HypA is a hydrogenase maturation factor that helps deliver nickel to [NiFe] hydrogenases. The site addressed here was the edge of its C-terminal β-strand, together with the end of a neighbouring helix and the residues that follow it.

Target sequence: MHEITLCHHAMEIMQQHARQNHARRITAVWFEIGAFSCVEAESLRFCFDMVCRGTLAEGCELHLLEQQAQCWCHDCRVDVQLLAPQVLVCPQCGGRNLRVQADDGLQLKRLEIE

Starting minibinder, 82 residues: LRFLFEQHGGRVYLRIRWRRAEGGRARLREHPVSIPAGRMSPAAARRARRQMLDVLAEIDRPEDRAGLREFIRSFLERVRNQ

Backbone model:
């Protein structure tokens, strides 16, 4: 469910750019995934292939770029990068007083068309 | 013939990629075209057009030339209508 919703959003973004540039086919796309999106990459790839069937993006290469897990540490008063999204501990002070700053969802970074 | 669009540093970069016969081999060629983010000035549009025309002169395959001509036509139409 979550992955399929993201794939439909991604398709809308891709189609908008393709229409603006009169593309015949989308051959590859690069999306950045928000570090805290709770997205399974293999599930996302499966959903993406399904959503692309019958469209000008069918068979295109999907490149997923992972965003770093960035937070604001209230105790240190600086931005920190977590060791992993599930490890909610400031690497500088060891505290847990953190505010998540990473984007949710997908961001289009690069598009290849014919 | 392929068109690659990428965002970097607040700018949109276009690269035009094609295959050309050189020395009996098909070699992959690529050329950048400067496209500013947002609304395009007439001067920027003229520069981009010139860069694309330079690429057009290097393309040897008729299908690729026709594809780039259509891309240039569509580009100029978008600039006119922005």
């Amino acid at each position: 469910m979550h992955e399929i919703t993201l794939c439909h959003h991604a398709m809308e973004i891709m189609q908008q750019h393709a229409r603006q540039n009169h593309a015949r086919r989308i051959t590859a796309v690069w999306f950045e995934i928000g570090a805290f999106s709770c997205v399974e990459a293999e599930s996302l790839r499966f959903c993406f292939d399904m959503v692309c069937r019958g469209t000008l993006a069918e068979g295109c290469e999907l490149h997923l770029l992972e965003q770093q897990a960035q937070c604001w540490c209230h105790d240190c008063r600086v931005d920190v990068q977590l060791l992993a999204p599930q490890v909610l501990v400031c690497p500088q002070c060891g505290g847990r007083n953190l505010r998540v700053q990473a984007d949710d969802g997908l961001q289009l970074k690069r598009l290849e068309i014919e | 013939l392929r068109f690659l669009f990428e965002q970097h540093g607040g700018r949109v970069y276009l690269r035009i990629r094609w295959r050309r016969a050189e020395g009996g081999r098909a070699r992959l060629r690529e050329h950048p075209v400067s496209i500013p983010a947002g609304r395009m000035s007439p001067a920027a549009a003229r520069r981009a057009r010139r860069q694309m025309l330079d690429v057009l002169a290097e393309i040897d395959r008729p299908e690729d030339r026709a594809g780039l001509r259509e891309f240039i036509r569509s580009f100029l139409e978008r600039v006119r209508n922005q």

In the starting model, the binder's first strand paired with the target's edge strand: binder Phe3, Phe5 and Gln7 made backbone hydrogen bonds to target Ile113, Leu111 and Lys109, respectively. The binder's second helix lay against target Gln20, Asn21 and His22. All structures and shifts in binding described here were computed, not measured. Each mutant was built on the working design, the best so far, and compared with it.

## Mutant 1

Arg2→Leu + Phe3→Val made predicted binding far weaker, and no reliable complex was modelled. Binder Arg2 had formed salt bridges with target Glu112 and Glu114, while Phe3 had rested against target Ile113. Leucine has no charge and valine has less reach than phenylalanine, so either change could have been responsible.

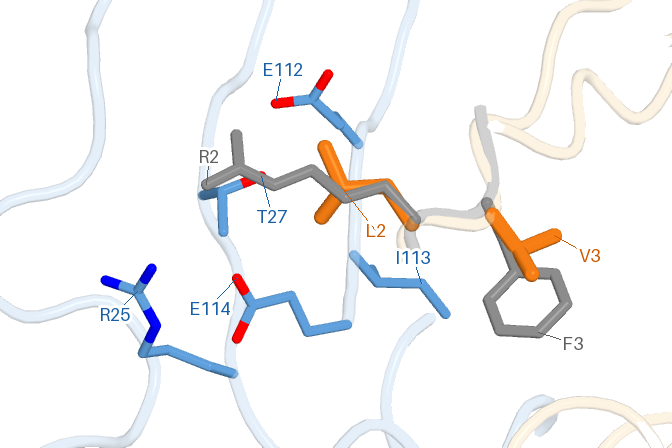
Arg2→Leu + Phe3→Val is laid onto the earlier pose, with old side chains gray, new ones orange, and target residues, including Glu112, Ile113 and Glu114, blue. Dashes in these pictures mark polar contacts in a single prediction; a bond that most other predictions lack is treated as absent in the text.

## Mutant 2

With Leu4→Glu + Phe5→Tyr, predicted binding was much weaker. The binder could not be placed with confidence, leaving only the old contacts as clues. Its Leu4 had touched target Glu112, which would probably repel a glutamate. Its Phe5 had fitted against target Asn21 and Ile113, where an added hydroxyl might lack room.

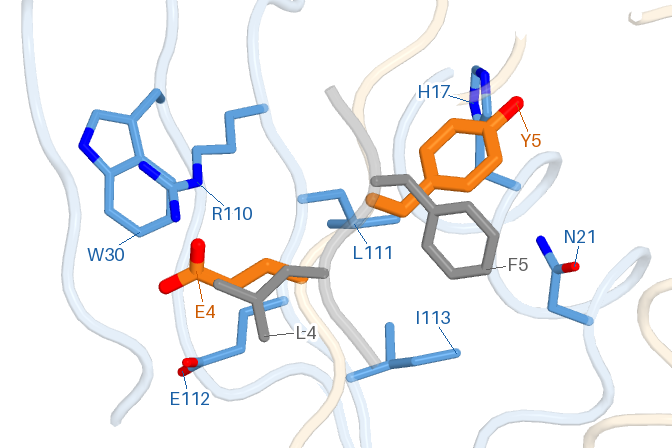
Leu4→Glu + Phe5→Tyr is overlaid on the earlier pose near target Asn21, Glu112 and Ile113.

## Mutant 3

Leu4→Phe + Phe71→Pro + Arg78→Lys greatly weakened predicted binding and left the pose uncertain. Proline, lacking a backbone NH, may have disrupted the binder's second helix. Lysine might not reproduce Arg78's hydrogen bonds to target Asn21 and the Gln20 backbone, and phenylalanine added bulk beside target Glu112. These effects could not be separated.

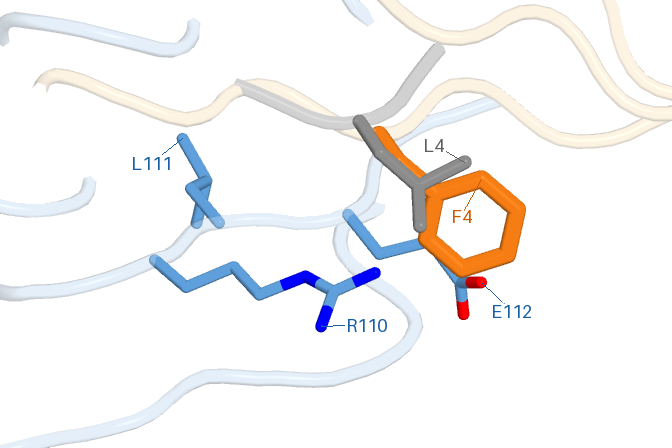
Leu4→Phe is placed on the earlier pose beside target Arg110, Leu111 and Glu112.

## Mutant 4

Predicted binding was weaker after Arg2→His + Gln7→Thr, with no dependable pose. Histidine is shorter than arginine and mostly neutral, so it probably could not keep the salt bridges to target Glu112 and Glu114. Binder Gln7 had bonded to target Lys109 through its backbone, which threonine could also do in principle.

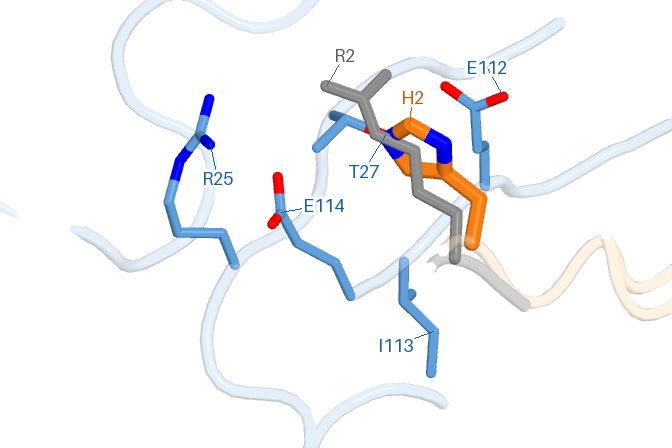
Arg2→His is shown with target Arg25, Thr27, Glu112 and Glu114.

## Mutant 5

Phe3→Asp + Phe5→Gln gave far weaker predicted binding, and the model found no convincing arrangement. Both binder rings had covered target Ile113. Side chains alternate faces along a strand, so positions 3 and 5 formed one nonpolar patch, which smaller polar residues would probably replace poorly.

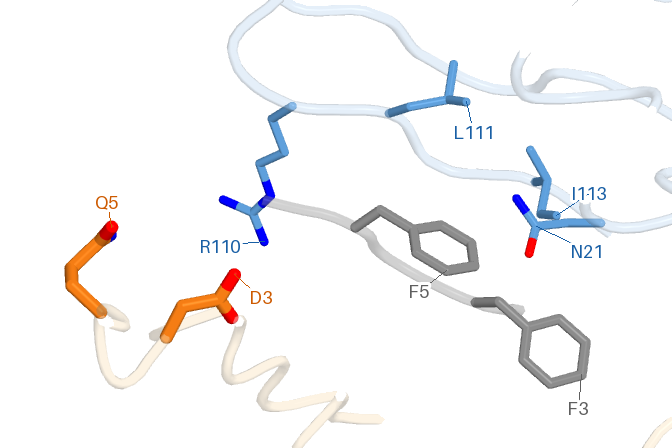
Phe3→Asp + Phe5→Gln is superimposed on the earlier pose near target Asn21, Leu111 and Ile113.

## Mutant 6

Glu70→Arg + Ser74→Ala left predicted binding about the same, and the pair was not kept. Binder Ala74 still touched target His22 but lost serine's hydrogen bond to it, while the new Arg70 approached the like-charged target Arg24. Either these differences mattered little, or the two changes offset each other.

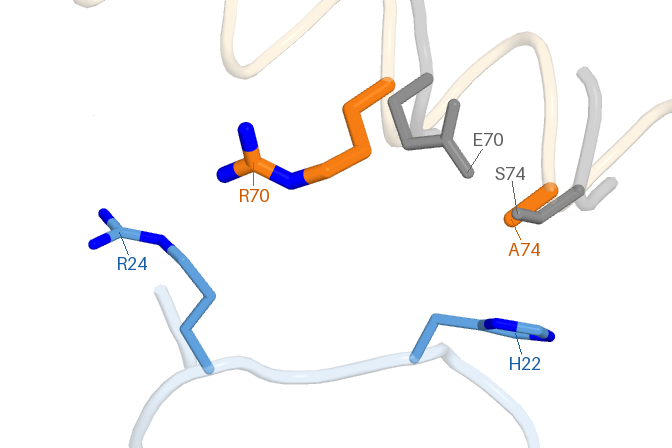
Glu70→Arg + Ser74→Ala appears with target His22 and Arg24.

## Mutant 7

Glu6→Ile strengthened predicted binding and entered the working design. Binder Glu6 had lain against target Arg110 without forming a salt bridge. Isoleucine kept that contact, and binder Leu4 gained one with target Trp30. Isoleucine's preference for β-strands, or its fit against the hydrocarbon stem of arginine, may explain the gain.

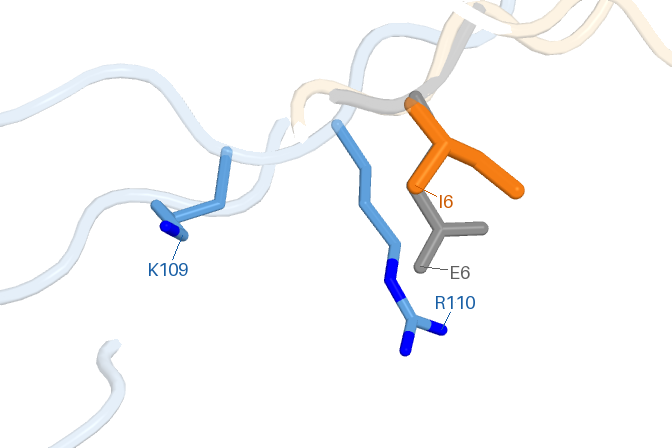
Glu6→Ile is drawn beside target Lys109 and Arg110.

## Mutant 8

After Gly38→Arg + Leu53→Gln + Ile72→Leu, predicted binding was far weaker and no trustworthy pose emerged. These binder positions, in a loop, the first helix and the second helix, had made no consistent contact with the target, so contacts did not explain the result. A disturbance of the binder's own fold is one possibility.

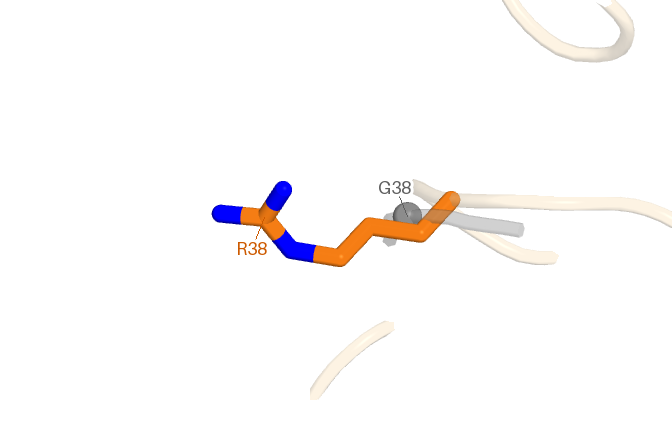
Gly38→Arg is laid onto the earlier pose, with no target residue near enough to draw.

## Mutant 9

Arg2→Lys + Phe3→Val + Phe5→Asn weakened predicted binding sharply, leaving the binder's placement unresolved. Lysine preserved the positive charge that had faced target Glu112 and Glu114, though with different geometry. As in mutant 5, both rings over target Ile113 were removed, a plausible but unisolated cause.

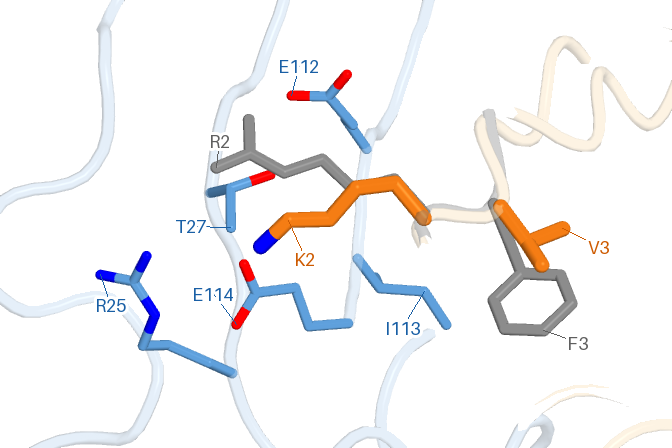
Arg2→Lys + Phe3→Val is overlaid on the earlier pose by target Glu112, Ile113 and Glu114.

## Mutant 10

For Phe3→Arg + Gln7→Ile + Phe71→Thr, predicted binding was weaker. The strands stayed paired: binder Arg3 still lay on target Ile113 and added hydrogen bonds to the backbone of target Asn21 and Glu114, while Ile7 reached target Leu108. Binder Thr71 lost a marginal contact with target Asn21. The added contacts may not have made up for losing two aromatic side chains.

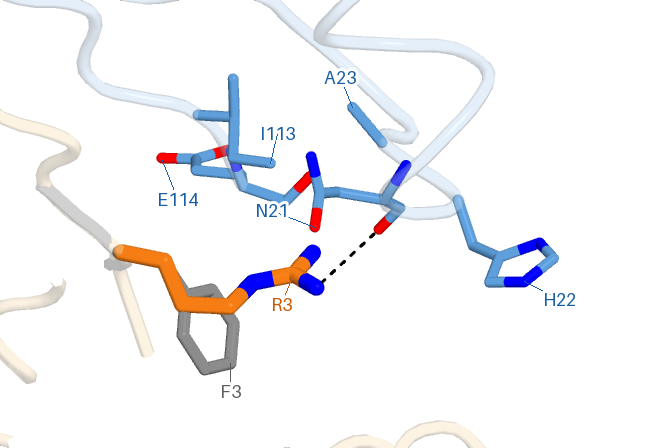
Phe3→Arg is shown among target Asn21, Ile113 and Glu114.

## Mutant 11

Predicted binding was essentially unchanged by Gln7→Tyr + Arg17→His + Phe71→Tyr, so the working design stayed. Binder Tyr7 reached target Leu108 and hydrogen-bonded to target His17, and binder Tyr71 hydrogen-bonded to target Asn21. On the binder's second strand, however, replacing Arg17 removed a salt bridge to target Glu112. Gains and losses may have cancelled.

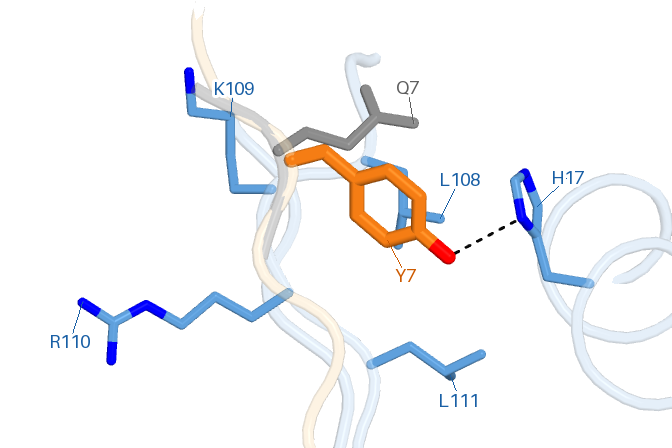
Gln7→Tyr appears beside target His17, Leu108 and Lys109.

## Mutant 12

Phe3→Arg + Leu4→Tyr produced much weaker predicted binding, without a credible pose. The binder lost a ring that had lain on target Ile113 and gained a bulky one where Leu4 had met target Trp30 and Glu112. Arg3 had allowed pairing in mutant 10, which casts suspicion on Tyr4, although the accompanying changes differed.

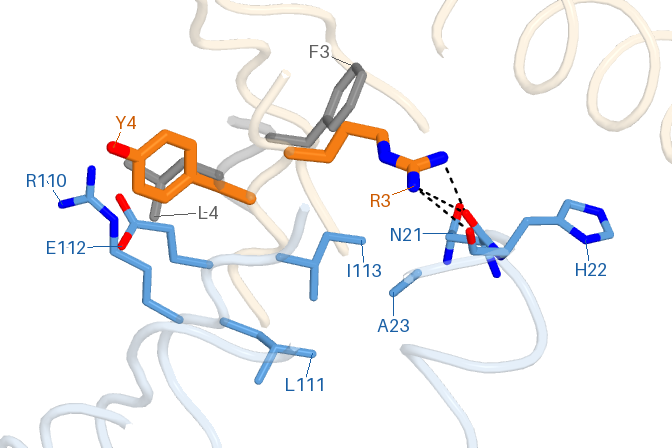
Phe3→Arg + Leu4→Tyr is drawn with target Asn21, Glu112 and Ile113.

## Mutant 13

Ile6→Gln alone made predicted binding far weaker. Binder Ile6 had leaned on target Arg110, and with glutamine the complex could no longer be modelled reliably. Glutamine offers neither isoleucine's branched nonpolar surface nor a negative charge to attract arginine, which may be why it fared poorly.

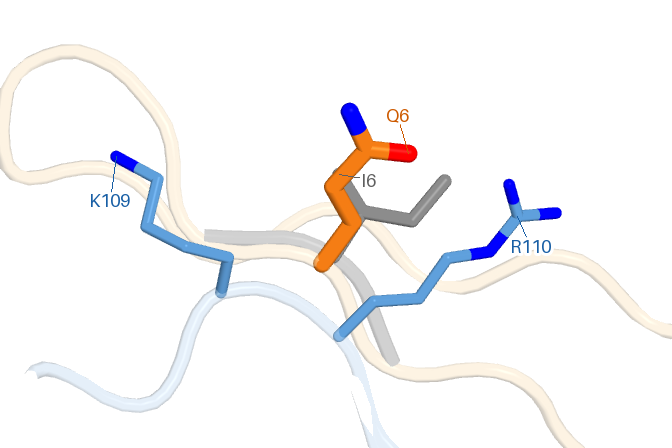
Ile6→Gln is shown next to target Lys109 and Arg110.

## Mutant 14

With Ile6→Asp + Gln7→Phe, predicted binding became stronger, and both changes were carried forward. Binder Asp6 formed a salt bridge with target Arg110, which the original, longer glutamate had not done. Binder Phe7 kept the backbone bond to target Lys109 and lay against target His17, Leu108, Lys109 and Arg110.

These gains apparently outweighed two drawbacks: binder Leu4 lost contact with target Trp30, and binder Arg15 again came near the like-charged target Arg110. Neither change was tested alone, so the credit belongs to the pair.

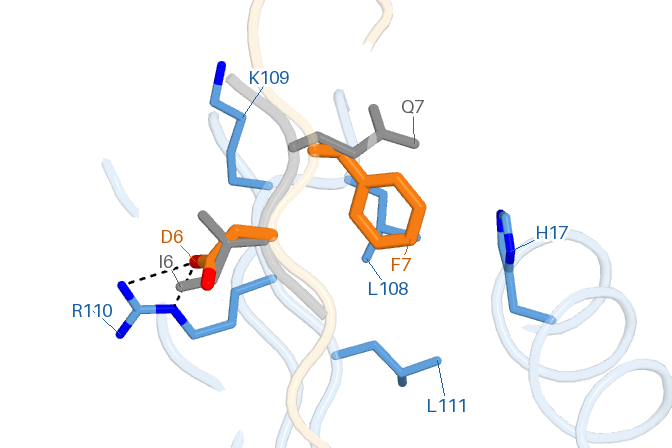
Ile6→Asp + Gln7→Phe appears with target His17, Leu108, Lys109 and Arg110.

## Mutant 15

Asp6→Pro + Arg73→Ser left predicted binding far weaker and the pose undetermined. Proline removed the charge that had paired with target Arg110 and probably distorted the binder's first strand. Binder Arg73, in the second helix, had no lasting target contact, though its replacement may also have contributed.

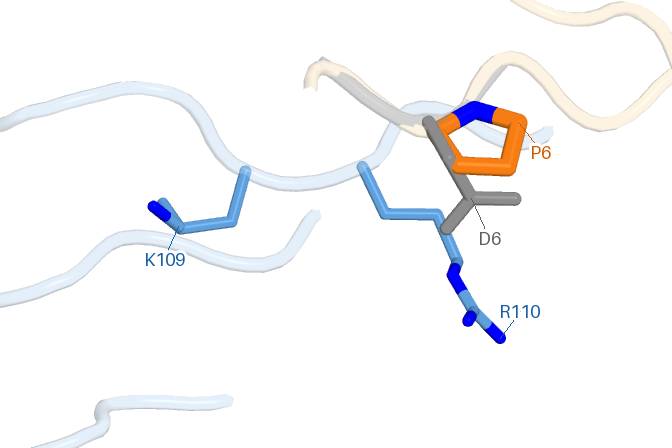
Asp6→Pro is drawn near target Lys109 and Arg110.

## Mutant 16

Tyr13→Leu + Pro32→Ala + Ser74→Ala gave stronger predicted binding and became the working design. Binder Ala74 stayed against target His22, whose hydrogen bond now came from binder Glu70 instead of Ser74. Binder Arg17 lost its salt bridge to target Glu112.

These contacts did not clearly explain the gain. Positions 13 and 32, in the binder's second and third strands, had no steady contact with the target, but may have helped the binder's sheet form, since proline generally suits strands poorly.

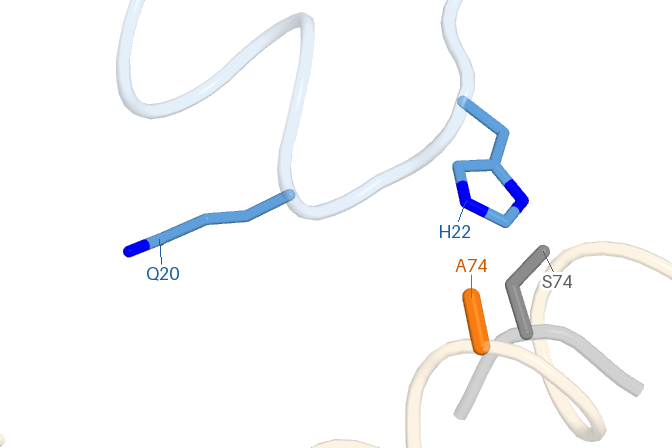
Ser74→Ala is shown beside target Gln20 and His22.

## The resulting design

Mutant 16 was the best design overall, with far stronger predicted binding than the start. It carried Glu6→Asp + Gln7→Phe + Tyr13→Leu + Pro32→Ala + Ser74→Ala.

Final sequence: LRFLFDFHGGRVLLRIRWRRAEGGRARLREHAVSIPAGRMSPAAARRARRQMLDVLAEIDRPEDRAGLREFIRAFLERVRNQ

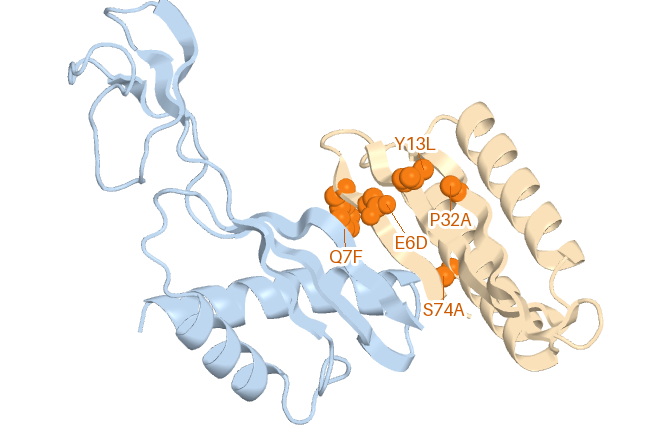
The whole final complex is shown with the target pale blue, the binder pale orange, and side chains that differ from the start as orange spheres.

## What HypA wants from a binder

The predictions favored a binder strand, positions 2 to 7, paired with the target's edge strand. On one face they favored aromatic rings: Phe3 and Phe5 over target Ile113, and Phe7 against target His17 and Leu108. On the other they favored Arg2 opposite target Glu112 and Glu114, a moderately sized nonpolar Leu4, and a partner for target Arg110 at position 6, either isoleucine or, together with Phe7, aspartate.

On the binder's second helix, the favored design placed Arg78 at target Gln20 and Asn21, Phe71 on target Asn21, and Glu70 and a small Ala74 at target His22.

The predictions disfavored glutamine at binder position 6. They also disfavored combinations that replaced Arg2, Phe3 or Phe5, put an acid or a large ring at position 4, introduced proline into the contacting strand or helix, or altered positions 38, 53 and 72 together. Only position 6 was changed in isolation, so the other preferences are less certain.